Scientist: The target is a DUF3630 family protein from Hymenobacter, possibly just one domain of it, and the binder is a 72-residue minibinder.

Target: MQIDFIEPWAAVGGEQASIEEELRRELSSDNALYGINLRALGRRVDCDDVLFETLSENVNFRLALVHLTWSGMAELRLWPSTKLFANTEEFVTQMLMDAQGYNS

Starting binder: SLVKKVKEEIKRKVEEELKKKGPGNVLEARHLFGQVAREVLEKYEDELSEEDIKEIHEHNSREFHKYLASQQ

Modelled complex:
Amino acid sequence: MQIDFIEPWAAVGGEQASIEEELRRELSSDNALYGINLRALGRRVDCDDVLFETLSENVNFRLALVHLTWSGMAELRLWPSTKLFANTEEFVTQMLMDAQGYNS
Amino acid sequence: SLVKKVKEEIKRKVEEELKKKGPGNVLEARHLFGQVAREVLEKYEDELSEEDIKEIHEHNSREFHKYLASQQ
Repeated sequence: MQIDFIEPWAAVGGEQASIEEELRRELSSDNALYGINLRALGRRVDCDDVLFETLSENVNFRLALVHLTWSGMAELRLWPSTKLFANTEEFVTQMLMDAQGYNS
Repeated sequence: SLVKKVKEEIKRKVEEELKKKGPGNVLEARHLFGQVAREVLEKYEDELSEEDIKEIHEHNSREFHKYLASQQ
């Protein structure tokens, strides 16, 4: 999957593995993403939001925006917080809103 | 308010750890902010609403990114 990120979103670089490992550490069995195979695609440079794609065909979303806490351990309640997108077009709408707010 | 007290406790503990250990690298600092927030939130979990927890996490993320910018 290819997304042309615009600021404040950027493609993940050499930190992809550390981001994916951190997500695994933060997910409790109560989280909607628990047990789902995910690959990091992008991150915001101004906060800890990360965009993941699902590698599984048997789920009803293609992308997840996750607010990582970087605690290195399973989070409380519904954290890390997650927003799901059915397709890239839904995320692009979010990214354009984020870019507009960032430049304000 | 309790949210304000929690934010202040996180900030104080982060500052204490930064003084003891020094800044470390970016990843170490990122983990420090996250670990402190998680520990403090656990102490007050039963007294905080979901909206409170969201505000605290978002504030902590902003504080880390301010810290990161100050190191550049």

Where do they meet?

Colleague: Binder helices 2 and 3 lie against target loops bearing W70, E75 and W79, and an acidic stretch around D48. All structures and binding outcomes here are predictions, with no measured affinities behind them. Each variant is compared with the template, the best design so far. Mutated residues are the binder's, and the partners they touch are the target's.

Scientist: R30, on helix 2, rests against target W70. What does R30→F do?

Colleague: It gives a poorer predicted binder. Phenylalanine still touches W70, so the loss may be arginine's positive charge near an acidic surface.

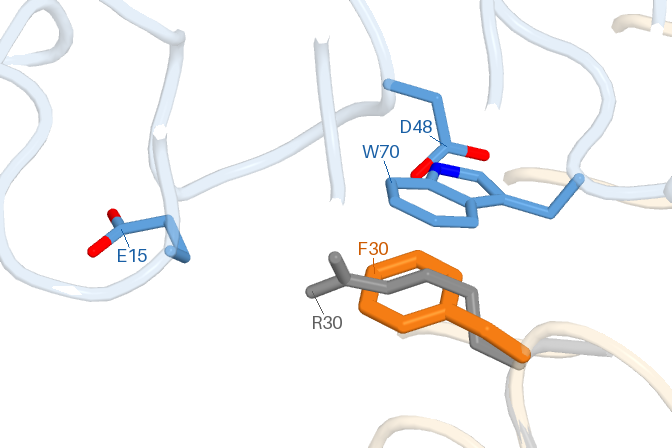
R30→F near target E15, D48 and W70, with the old side chain gray, the new one orange and target residues blue. These views use one predicted model apiece and draw its polar contacts as dashes; the text goes by what most predictions agree on, which may be fewer bonds.

Scientist: And R30→Y with H65→N? On helix 3, H65 touches D46 and C47 and hydrogen-bonds to D48.

Colleague: Predicted binding is greatly reduced. Y30 keeps W70 and bonds to D48, but the shorter N65 has no steady partner. Losing the charge, the histidine contacts or both could be responsible.

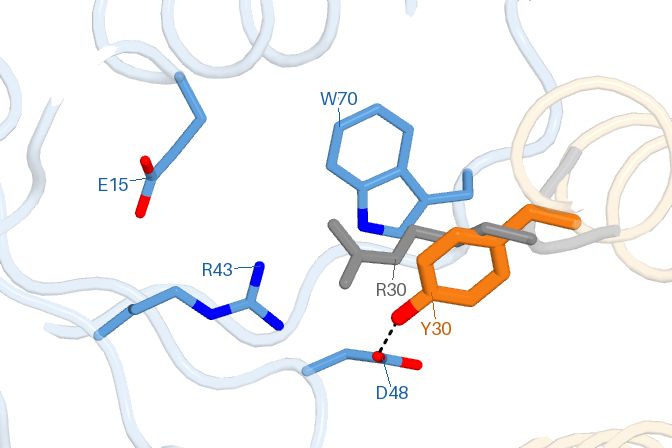
R30→Y beside target R43, D48 and W70.

Scientist: What about reversing the charge beside W70, with R30→E?

Colleague: The calculation disfavors it. E30 bonds to W70 and forms a salt bridge with R43, but repulsion from nearby D48 may outweigh both.

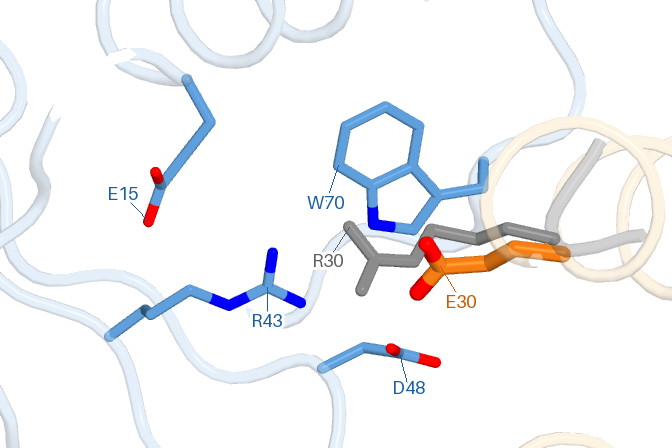
R30→E with target R43, D48 and W70.

Scientist: Next come K4→E and H31→Y. K4, on helix 1, has no steady partner, while H31, on helix 2, touches W70 and bonds to its backbone.

Colleague: Predicted binding is essentially unchanged. E4 stays clear of the target. Y31 trades the backbone bond for hydrogen bonds to E22 and R25, and lies along W70, S71 and G72. More contacts need not mean a net gain.

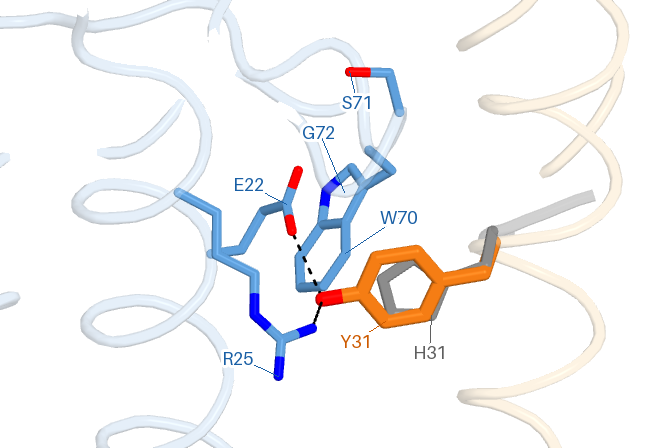
H31→Y among target E22, R25 and W70.

Scientist: Suppose H31→Y comes with A37→Q, at a helix 2 position lacking steady contacts?

Colleague: That variant is a better predicted binder and becomes the template. Y31 again reaches E22 and R25, Q37 grazes T69, and binder H65 gains backbone bonds to V45 and C47. Neither mutation is isolated, so the credit goes to the pair.

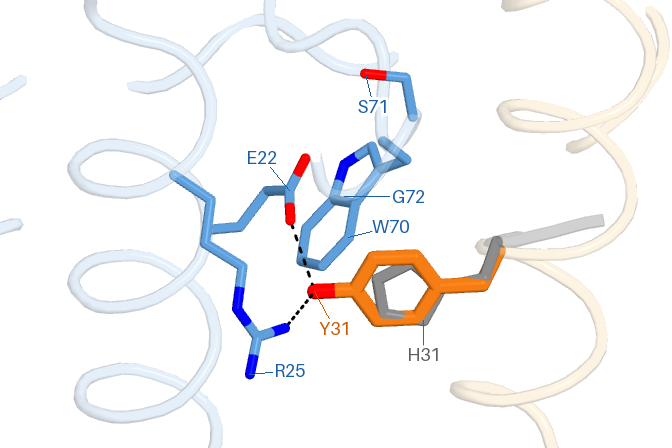
H31→Y with target E22, R25 and the W70–G72 loop.

Scientist: How about S61→T and H65→W? Both original residues, on helix 3, hydrogen-bond to D48.

Colleague: The pair is predicted to destabilize the complex severely. T61 retains a bond to D48, but W65 only brushes R43 and D48, losing histidine's hydrogen bonds. Tryptophan may fit this polar patch badly, though threonine could contribute too.

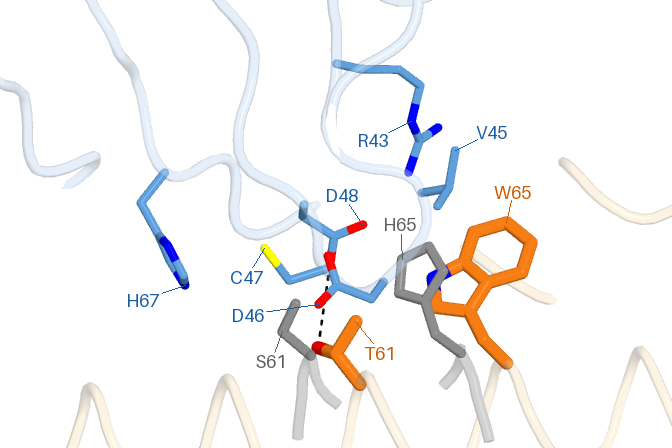
H65→W and S61→T near target V45, C47 and D48.

Scientist: Then Y31→N with E45→D? Y31 spans E22, R25 and W70, while E45, on helix 2, now has no steady partner.

Colleague: This one is predicted to bind worse. D45 gains a salt bridge to R77, but N31 scarcely reaches E22 and W70. Asparagine is plausibly too short to cover that surface.

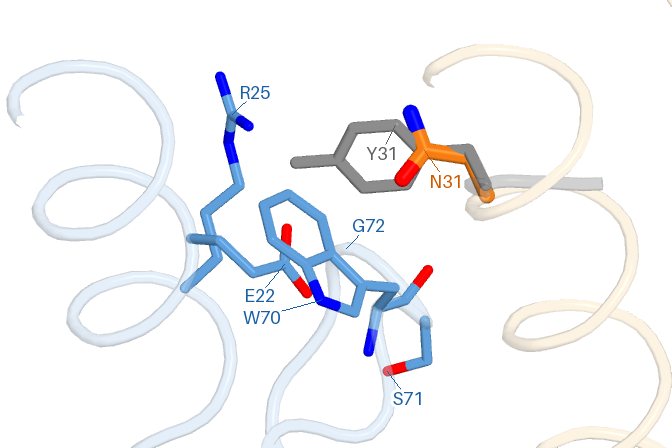
Y31→N near target E22, R25 and W70.

Scientist: On helix 3, K54 touches W79, and H57 touches T69 and W79. What of K54→Y with H57→R?

Colleague: Predicted binding is improved, and both enter the template. Y54 lays a ring against W79, while R57 keeps histidine's partners and adds a salt bridge to E75. Binder R30 also pairs with target E15. Aromatic packing and charge pairing may both help.

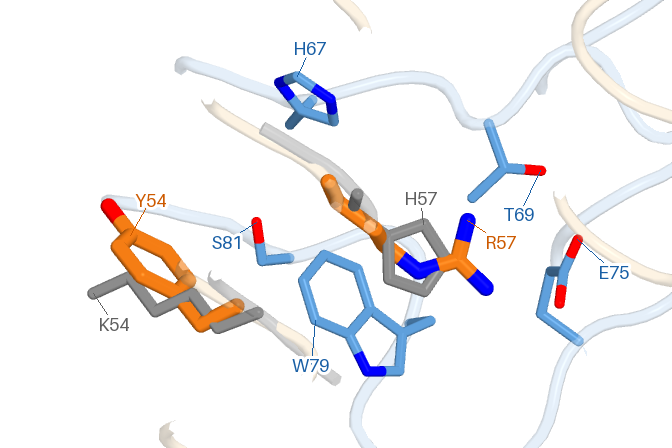
H57→R and K54→Y around target T69, E75 and W79.

Scientist: G34, on helix 2, lightly brushes T69, W70 and S71. What happens with G34→E?

Colleague: It is a much poorer predicted binder. The pose changes, with E34 bonding to H67. Glycine probably lets the helix approach the loop more closely than glutamate allows.

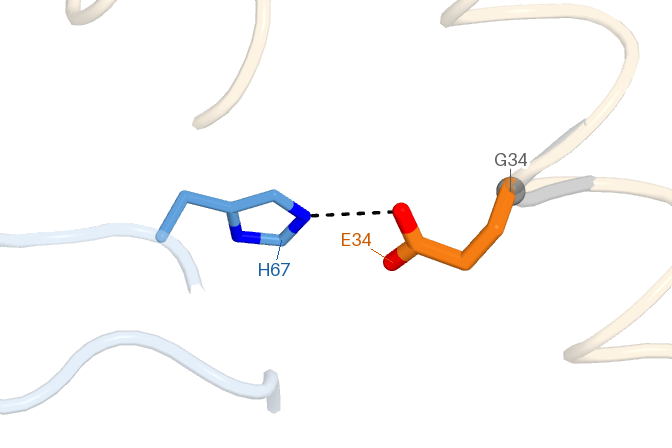
G34→E beside target H67, with the old binder overlaid on the new pose.

Scientist: What about Y31→D with E50→K? Y31 still bonds to E22 and R25, and E50, on helix 3, touches L78.

Colleague: The calculation disfavors the pair. K50 keeps L78, but D31 hardly meets W70, and binder L27 loses that tryptophan too. A short side chain at 31 again seems the likelier cause.

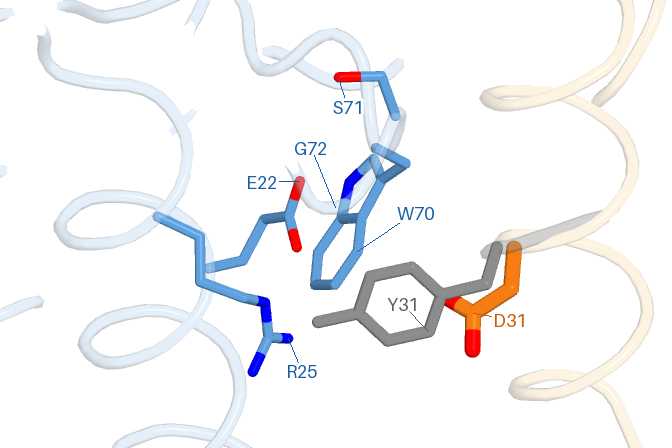
Y31→D near target E22, R25 and W70.

Scientist: E58, on helix 3, just grazes H67. How does E58→Y fare?

Colleague: It is predicted to stabilize the complex, so it joins the template. Y58 lies against H67 and D49 and hydrogen-bonds to D49. Tyrosine likely helps by adding surface and a donor while removing negative charge near an acid.

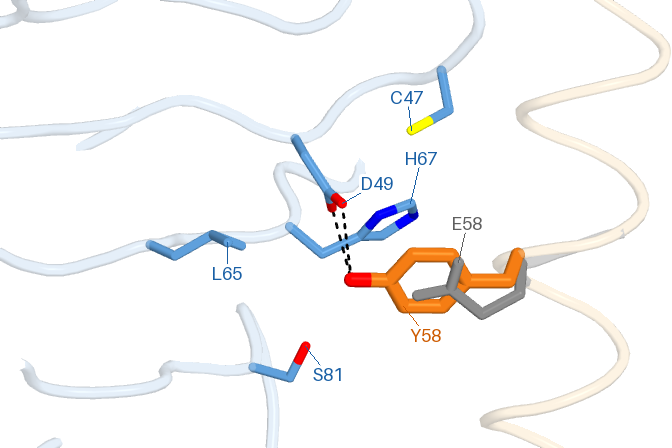
E58→Y with target D49 and H67.

Scientist: And Q37→A with R57→Y? Q37 skims T69, while R57 touches T69 and W79 and pairs with E75.

Colleague: Predicted binding is sharply reduced. A37 has no steady contact. Y57 keeps the same partners, but a hydrogen bond replaces the salt bridge. The binder's R30 also loses E15, and its S61 loses a bond to D48. The missing charge may matter, but so may the reversion at 37.

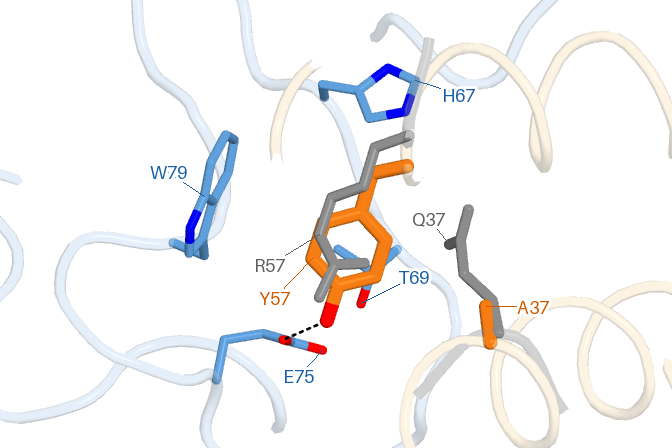
R57→Y and Q37→A near target T69, E75 and W79.

Scientist: What if Y31→H alone restores the original residue opposite E22, R25 and W70?

Colleague: Predicted binding stays about level, and the template keeps tyrosine. H31 touches only W70, so the bonds to E22 and R25 appear dispensable here.

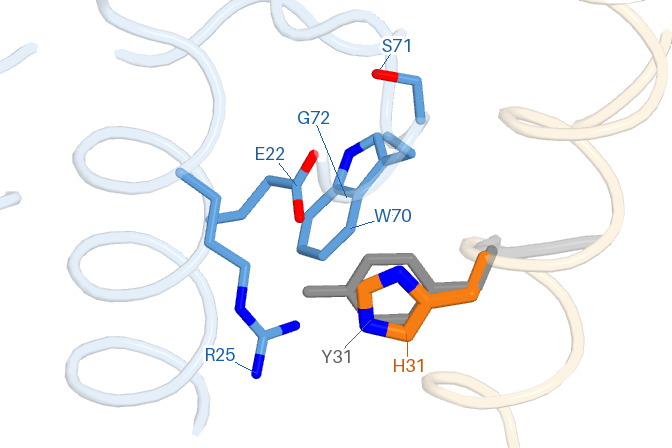
Y31→H with target E22, R25 and W70.

Scientist: Consider G34→Q, facing the W70 loop, with E50→Y, beside L78.

Colleague: The variant is predicted to bind far worse. Its placement is too uncertain to read contacts from. Crowding at 34 would agree with the glutamate result, though Y50 cannot be excluded.

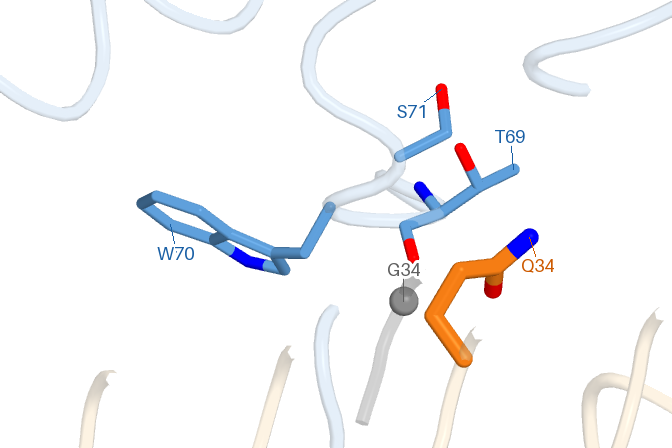
G34→Q by target T69, W70 and S71.

Scientist: And R57→S by itself, at the position touching T69, E75 and W79?

Colleague: That is a poorer predicted binder. Serine bonds to H67 and still touches W79, but loses T69 and the E75 salt bridge. This suggests that arginine's reach and charge matter.

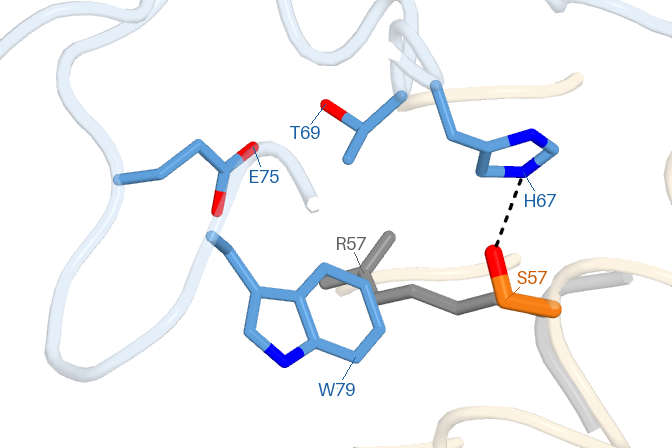
R57→S among target H67, T69, E75 and W79.

Scientist: What about E16→A with Y31→R? E16, on helix 1, has no steady partner, while Y31 bonds to E22 and R25.

Colleague: The calculation shows no clear preference, so the template stands. A16 stays out of contact. R31 forms a salt bridge with E22 but sits near the positive R25, and those effects may cancel.

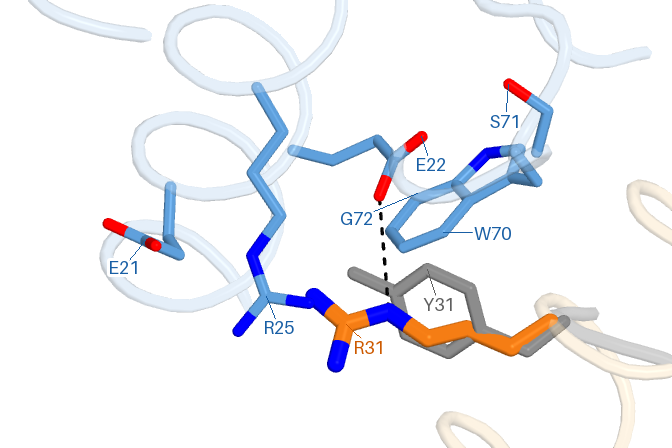
Y31→R near target E22, R25 and W70.

Scientist: Which design is best overall?

Colleague: The one carrying H31→Y, A37→Q, K54→Y, H57→R and E58→Y. It is a far better predicted binder than the start, with a confidently modelled interface.

Final binder: SLVKKVKEEIKRKVEEELKKKGPGNVLEARYLFGQVQREVLEKYEDELSEEDIYEIRYHNSREFHKYLASQQ

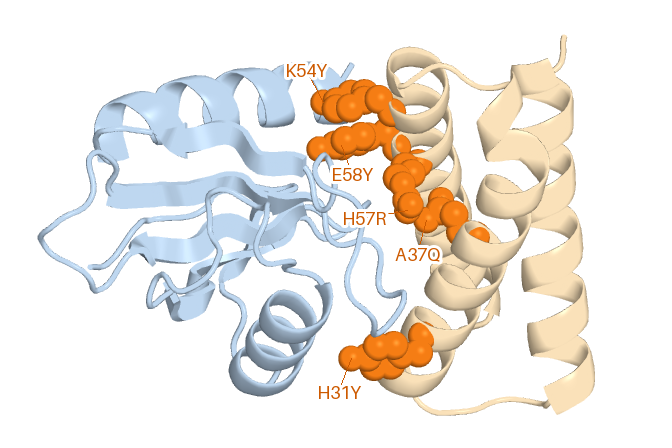
The final complex, with the target pale blue, the binder pale orange and side chains that differ from the start as orange spheres.

Scientist: So what does this target want from a binder?

Colleague: On helix 2, the predictions favor arginine at 30, beside target W70 and E15, and glycine at 34, where the loop comes close. Position 31 accepts tyrosine, histidine or arginine, while variants with short asparagine or aspartate are disfavored. Q37 belongs to a favored pair, though its role is unclear. Binder L27 and R38 also contact the target, but are never varied.

On helix 3, the predictions favor arginine at 57 to reach target E75 and tyrosine at 58 for D49 and H67. Y54 covers target W79, with its benefit unseparated from that of R57. They also favor keeping S61 and H65 as hydrogen-bond partners for target D48, on evidence from paired mutations. Above all, they argue against bulk at 34, removing the positive charge at 30 or 57, and giving up the histidine at 65.